# Side-chain edits in a minibinder against a winged helix-turn-helix protein

The surface covered by the binder centers on one helix of the target, a winged helix-turn-helix domain-containing protein from Gammaproteobacteria. This helix presents a nonpolar patch of tyrosine, leucine and alanine side chains, bordered by arginine-rich loops and an aspartate near the C-terminus. The binder, a 91-residue miniprotein, lies across it mainly with its first and third helices.

Target sequence: AGRSRAVPAHQLRGRRRLTRKEYAVLAALARHLGRVVTQQQLLKDIWGPTHVEDTHYLRVVVGHLRQKLGDDPASPRFLVTEAGVGYRLRDS

Starting binder sequence: MKKKYNSAVARMMLLMFDEFPSEEKLEKLIELFANIDKKSKLYRELLHSLVDFLDELLKISDNVKDPKERNELHLKKINEFIKFVEEKAAQ

Computed backbone of the complex, before any changes:
Amino acid sequence: AGRSRAVPAHQLRGRRRLTRKEYAVLAALARHLGRVVTQQQLLKDIWGPTHVEDTHYLRVVVGHLRQKLGDDPASPRFLVTEAGVGYRLRDS
Amino acid sequence: MKKKYNSAVARMMLLMFDEFPSEEKLEKLIELFANIDKKSKLYRELLHSLVDFLDELLKISDNVKDPKERNELHLKKINEFIKFVEEKAAQ
């Protein structure tokens, strides 16, 4: 058929590629590009001070961000886990 | 994705804001950040400004319903930010 399954870029305008939590996490990491942001700080700032131990919320969001950034979870180029500490966005 | 969009800055910009009205302006911003020393205090300050700028673009998207007006306001903000970055990088 003559209809493309792809949507032209201008028709995608106004659609959010990131959820509010995904955006907030990426923005926080981007402000500190190359440096670790602790999971406690991310949870406190984005989910609230009562959720600083709810690391599974953050883990899910980071997983989605990796997919959207085009990262391989086994060998991430951009979004790095610093085990037991937090996360870092890397430019390279 | 084009090779010029492989940097973390480029990918985060495209993910954080999906209504860039001009590929030329987007490419200019990516180039400006690519030419700044990533170890410098200026780079870190400009990254903070970049996130604030993207937030401003999203506020326009949320508050301005007319697509033509929205596009014009996005372009105005983008041009202002490009000039700001160029001026800071020239200091």

Nothing here is measured in the laboratory: the structures are computed, and each effect is judged from the predicted interface. Every round edits the template, meaning the best binder so far, and is compared with it.

Round 1. Arg11→His + His48→Val is disfavored by the calculation. In binder helix 1, Arg11 hydrogen-bonds to the backbone of target Leu69 and rests against Leu69 and Phe78; histidine keeps only the packing with Leu69. In helix 3, Val48 still meets target Arg31 but cannot form the hydrogen bond that His48 makes. Either lost bond could contribute.

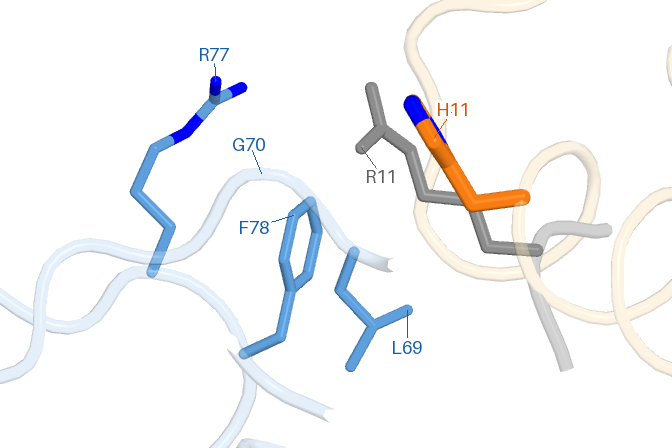
Arg11→His, with the old side chain in gray, the new one in orange, and target Leu69, Gly70, Arg77 and Phe78 in blue. Here and below, any dashes link polar atoms that lie close in one sampled model; the text counts only contacts that most of the models share.

Round 2. With Ala8→Asn, predicted affinity falls. Both side chains lie against target Phe78 and Asp91, but the backbone hydrogen bond from binder Ala8 to Asp91 gives way to a bond from asparagine to the backbone of target Arg90. The binder shifts, and its Met12 and Tyr43 leave target Leu26 and Leu33, respectively. The site seems to have little room for a larger residue.

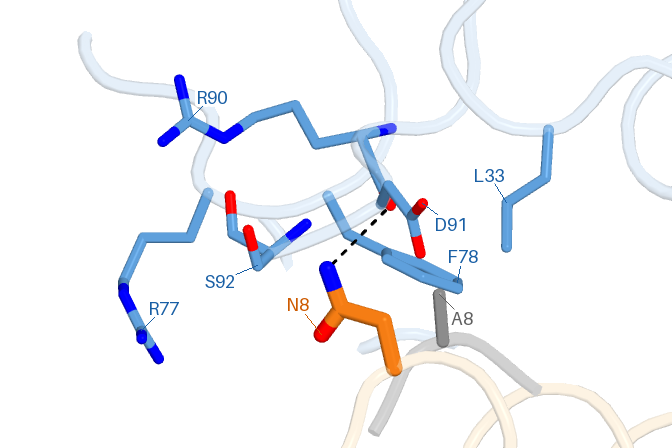
Ala8→Asn beside target Phe78, Arg90 and Asp91.

Round 3. Asp18→Val + Val51→Tyr scores far below the template. Beforehand, binder Asp18 contacts target Arg17, and binder Val51 sits against target Ala27 and Arg31. The variant cannot be placed reliably, so its contacts are unknown. A tyrosine ring may be too large to fit against the target helix, but its effect cannot be separated from the removal of the aspartate.

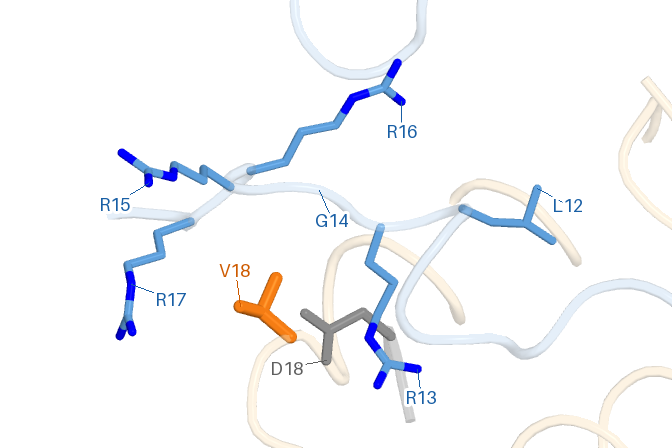
Asp18→Val and the target segment from Leu12 to Arg17.

Round 4. Ser61→Asp is expected to reduce affinity. Ser61, in binder helix 3, has no consistent partner, whereas aspartate reaches target Arg13, and binder Asp55 gains a backbone hydrogen bond with target Tyr23. An acid beside an arginine looks attractive, and these contacts do not account for the decline.

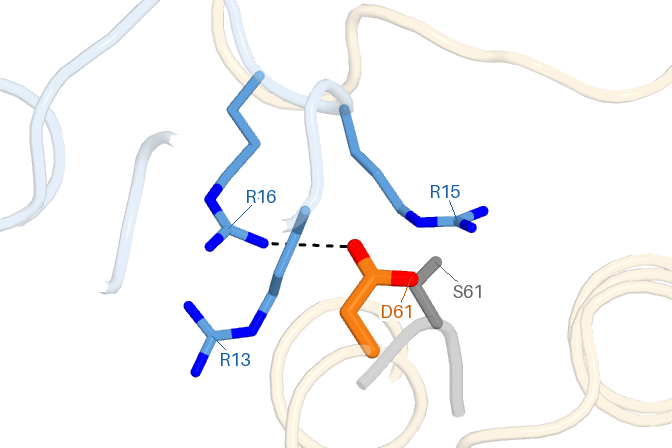
Ser61→Asp with target Arg13, Arg15 and Arg16.

Round 5. For Asp18→Gln + Val51→Glu, predicted affinity falls sharply. Gln18 reaches more of the target loop than aspartate does, contacting Arg13, Arg16 and Arg17 and bonding to the backbone of the last two. Glu51, however, leaves target Ala27 and only grazes Arg31. Binder Asp52 loses its salt bridge to target Arg31, and binder Asp55 its hydrogen bond to target Tyr23. A charge at a largely nonpolar site is a plausible cause, though the pairing leaves this unproven.

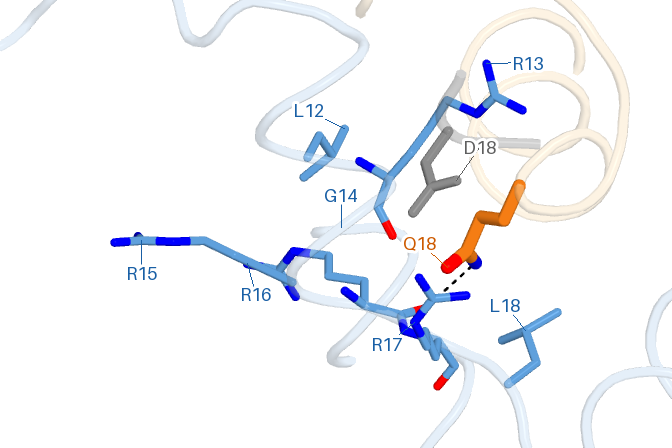
Asp18→Gln alongside target Arg13, Arg16 and Arg17.

Round 6. Val51→Leu is favored by the calculation and enters the template. Leucine keeps valine's contacts with target Ala27 and Arg31 and adds Ala30, which binder Met12 relinquishes. Among other adjustments, binder Arg44 gains a hydrogen bond to the backbone of target Leu33. The two alanines offer a low, nonpolar surface that a somewhat longer aliphatic side chain probably covers more fully.

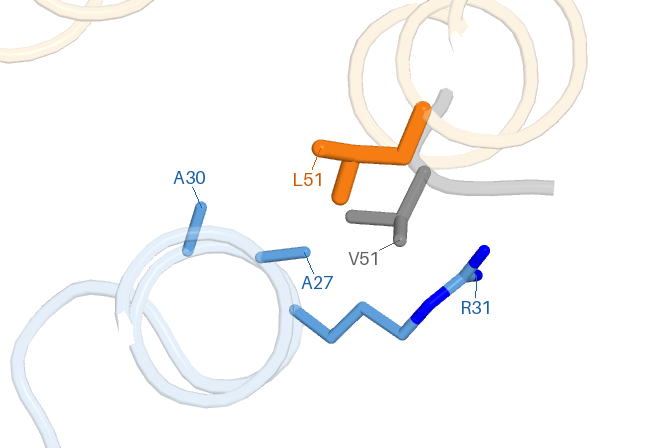
Val51→Leu with target Ala27, Ala30 and Arg31.

Round 7. Leu58→Glu + Asp62→Asn scores below the template. At this end of binder helix 3, Leu58 lies against target Arg20 and Tyr23, and Asp62 forms a salt bridge with that arginine. Neither replacement holds a lasting contact. The pair removes both a nonpolar partner for the tyrosine ring and a charge pairing, and either may matter.

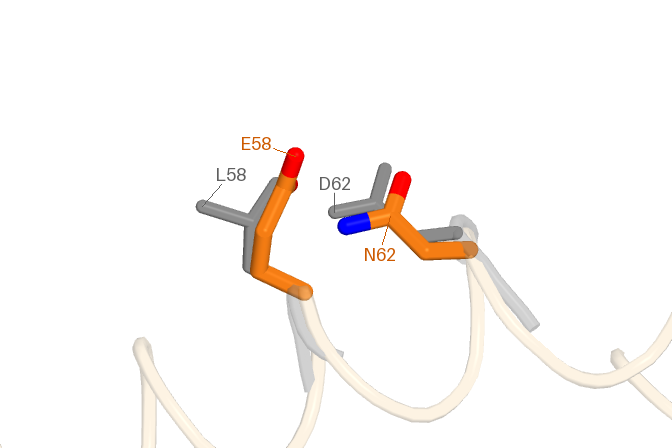
Leu58→Glu + Asp62→Asn, with the old binder overlaid on the new pose and no target residue near enough to draw.

Round 8. Arg11→Phe is strongly disfavored by the calculation. The ring contacts target Leu12 instead of Leu69 and Phe78, and the hydrogen bond to the Leu69 backbone disappears. The binder moves, and its Met16 parts from target Leu26. Histidine also lacks this bond in round 1, suggesting that arginine's reach and hydrogen-bond donors suit the site despite the positive charge of nearby target Arg77.

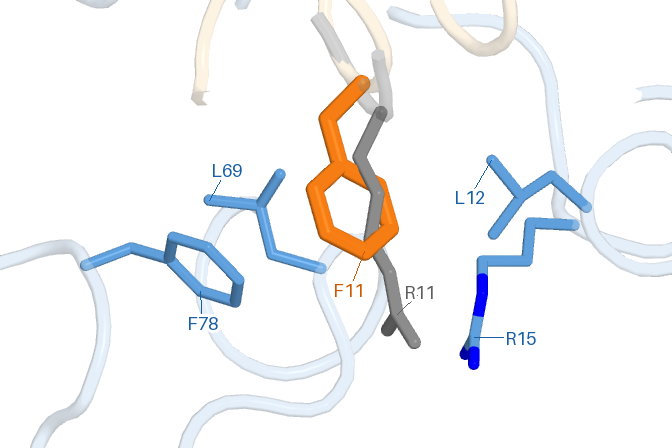
Arg11→Phe with target Leu12, Arg15, Leu69 and Phe78, the old binder overlaid on the new pose.

Round 9. With Met12→Phe + Leu47→Val, predicted affinity rises, and both edits are carried forward. In the template, binder Met12 touches only target Leu26, whereas Phe12 spans target Leu18, Tyr23, Leu26, Ala27 and Ala30. Binder Val47 gives up leucine's contact with target Leu33 and merely brushes Ala30. As the pose adjusts, binder Ser7 and Ala8 gain hydrogen bonds to target Asp91. The ring's coverage of the nonpolar patch is an appealing explanation, but neither edit is tested alone.

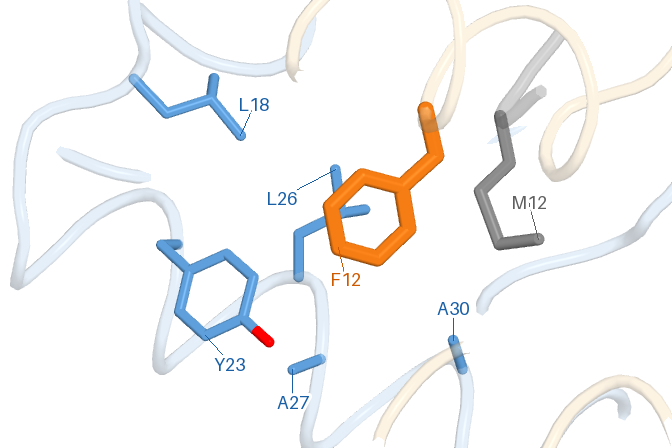
Met12→Phe among target Leu18, Tyr23, Leu26, Ala27 and Ala30.

Round 10. Ser7→Asp leaves predicted affinity about the same, so serine stays. Ser7, in the loop before binder helix 1, hydrogen-bonds to target Asp91, while aspartate only skims target Phe78. The binder shifts and its Ala8 also loses its bonds to Asp91, but binder Asp18 and Asp55 gain contacts with target Arg17 and Tyr23, respectively. The changes may offset each other, or the Asp91 bonds may be dispensable.

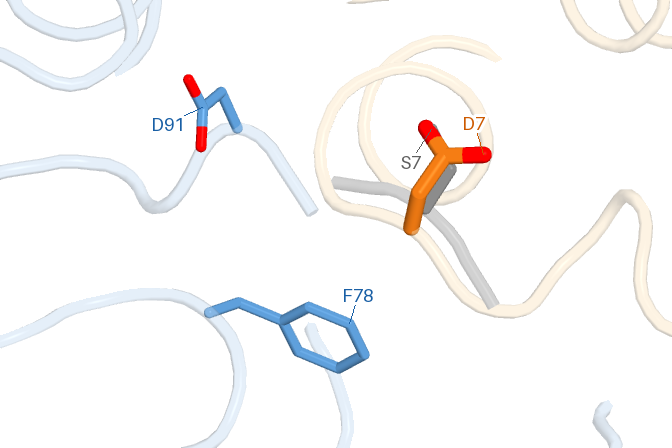
Ser7→Asp near target Phe78 and Asp91.

Round 11. Tyr43→Asn + Leu54→Ser is expected to reduce affinity greatly. Binder Tyr43 touches and hydrogen-bonds to target Asp91, which the shorter asparagine does not reach. At binder position 54, serine trades leucine's packing against target Tyr23 for a hydrogen bond. The pose changes, and binder Ser7 and Ala8 each lose a bond to Asp91. The new polar contact apparently cannot make up for shrinking two large side chains of helix 3.

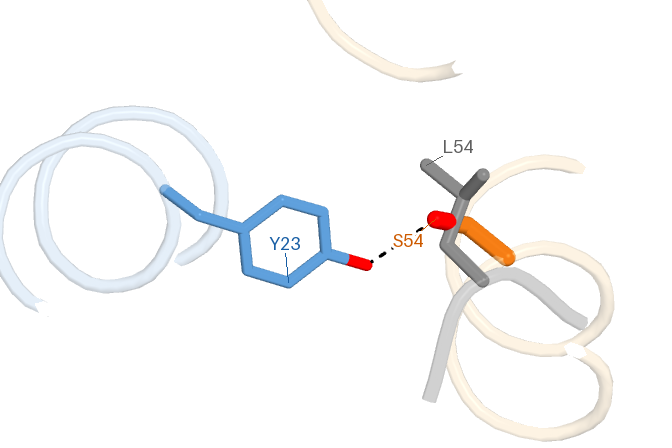
Leu54→Ser next to target Tyr23.

Round 12. Glu19→Tyr scores above the template and is retained. This helix 1 position lies at the rim of the interface, where glutamate makes glancing contact with target Arg17 and tyrosine with target Arg20. Elsewhere, binder Asp18 comes to rest against Arg17, and binder Asp55 regains its backbone hydrogen bond with target Tyr23. The benefit may be indirect, since the new ring's own contacts explain little.

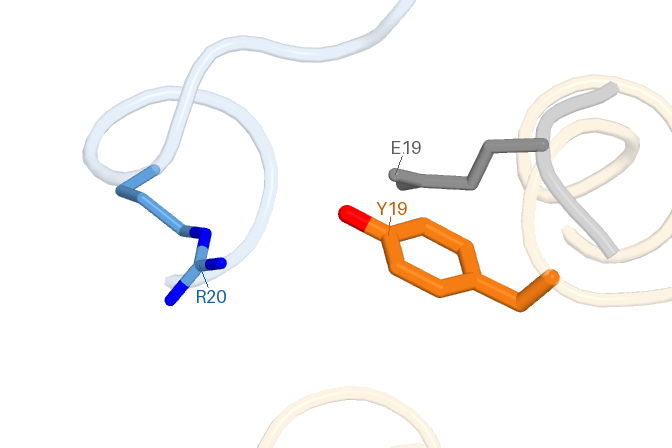
Glu19→Tyr with target Arg20, the old binder overlaid on the new pose.

Round 13. Leu14→Phe + Leu58→Pro is disfavored by the calculation. Binder Leu14 lies against target Leu12, whereas phenylalanine only just reaches target Arg17. Pro58 loses leucine's contact with target Tyr23, and in the altered pose binder Asp62 separates from target Arg20, although binder Asp55 gains a salt bridge with target Arg31. Proline lacks a backbone amide hydrogen and may distort helix 3, but the loss of either leucine could also be responsible.

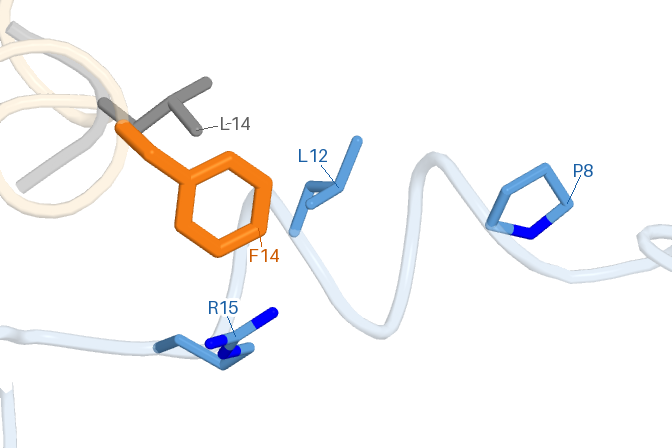
Leu14→Phe with target Pro8, Leu12 and Arg15.

Round 14. Arg44→Lys scores about level with the template, which keeps its arginine. Arg44, in binder helix 3, rests on target Leu33 and bonds to its backbone, but also sits near the like charge of target Arg35. Lysine retains only a faint contact with Leu33. The lost bond may be balanced by less repulsion.

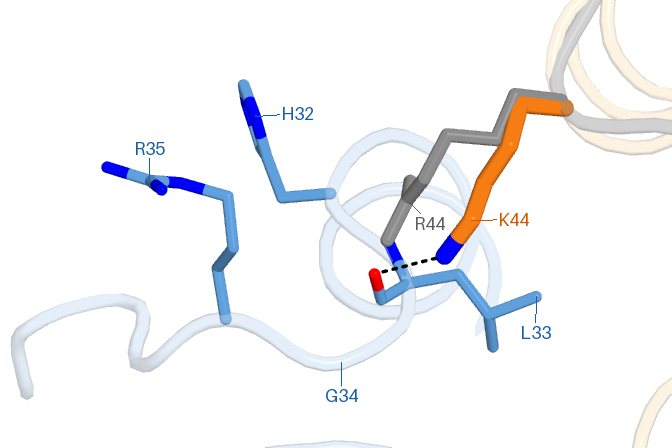
Arg44→Lys beside target His32, Leu33, Gly34 and Arg35.

Round 15. After Phe17→Met, predicted affinity is essentially unchanged, and the edit is not kept. Phe17, in binder helix 1, leans on target Arg15, while methionine finds no regular partner. This contact with a target loop therefore appears to contribute little.

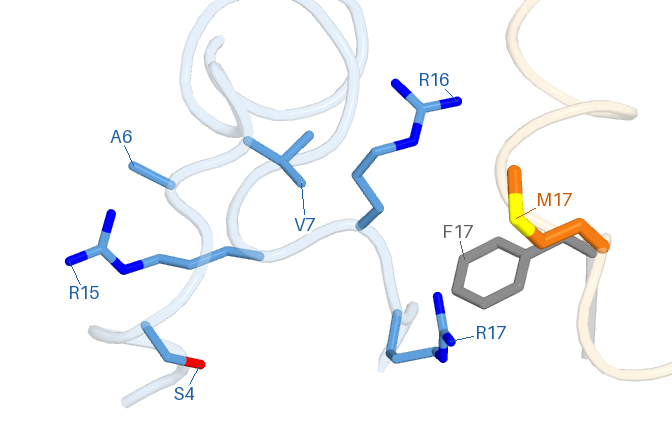
Phe17→Met with target Arg15, Arg16 and Arg17.

Round 16. Val9→His scores far below the template. Val9, early in binder helix 1, touches target Asp91 and bonds to it through the backbone; histidine does neither. The binder moves, and its Ser7 and Ala8 also lose contacts with Asp91. Since round 10 tolerates some of the same losses, the penalty may reflect the contacts of Val9 itself or a poor fit of the larger, more polar ring.

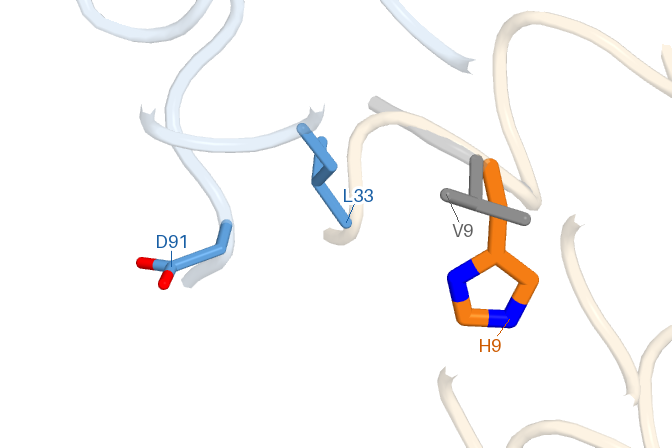
Val9→His with target Leu33 and Asp91.

Round 17. Ser7→Tyr is expected to reduce affinity substantially. Serine sits against target Asp91, whereas tyrosine turns to target Ala6 and Val7. In the resulting pose, binder Ala8 loses its backbone pairing with Asp91, and binder Phe12 lifts away from target Ala27 and Ala30. Because the smaller aspartate is tolerated here, the likely problem is a bulky ring that displaces helix 1 from the central patch.

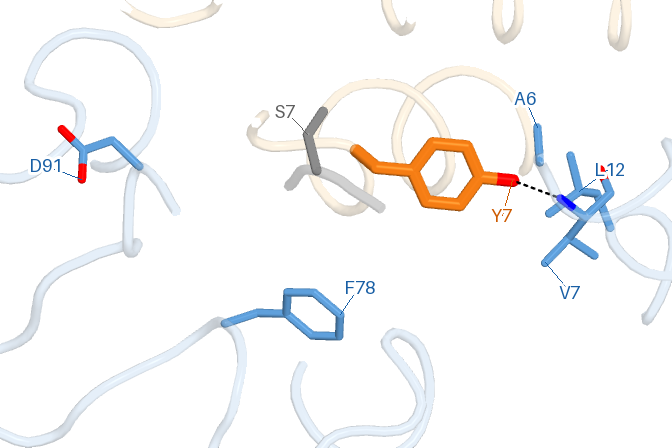
Ser7→Tyr with target Ala6, Val7, Phe78 and Asp91.

The best design overall is the template from round 12, which carries Met12→Phe + Glu19→Tyr + Leu47→Val + Val51→Leu. It scores far above the starting binder, and its interface is predicted with confidence.

Final binder sequence: MKKKYNSAVARFMLLMFDYFPSEEKLEKLIELFANIDKKSKLYRELVHSLLDFLDELLKISDNVKDPKERNELHLKKINEFIKFVEEKAAQ

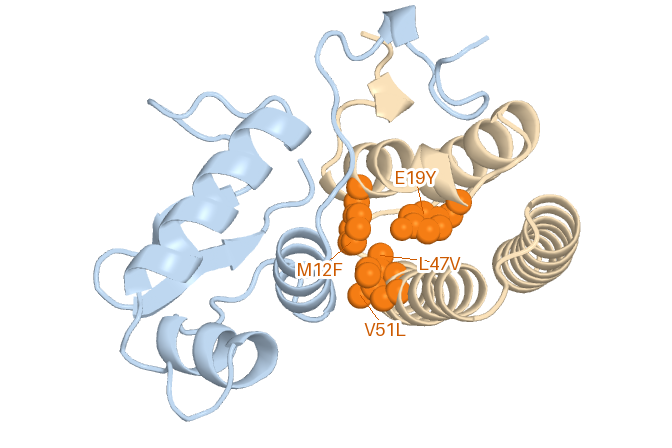
The final complex, with the target in pale blue, the binder in pale orange, and side chains that differ from the start as orange spheres.

The predictions favor a binder that covers the target helix from Tyr23 to Arg31 with well-fitted nonpolar side chains. Leucine at binder position 51 has the most direct support. Binder Phe12 fills the central patch, although it is favored only as a pair with Val47. Binder Leu54 and Leu58 lie against target Tyr23, and the paired edits that remove them are all disfavored. At the rim, tyrosine is preferred to glutamate at binder position 19, for reasons that remain unclear.

Around this center, the favored design uses Arg11 to reach the backbone of target Leu69, and the compact residues Ser7, Ala8 and Val9 to approach target Asp91, which binder Tyr43 also contacts. Binder Asp18, Asp52 and Asp62 pair with target Arg17, Arg31 and Arg20, respectively, though none of these acids is edited alone. The binder tolerates aspartate at position 7, methionine at 17 and lysine at 44. The predictions argue against tyrosine at 7, larger residues at 8 and 9, rings in place of Arg11 and, on the evidence of paired edits, tyrosine or glutamate at 51. They also disfavor aspartate at 61, so placing an acid near one of this target's many arginines does not in itself raise predicted affinity.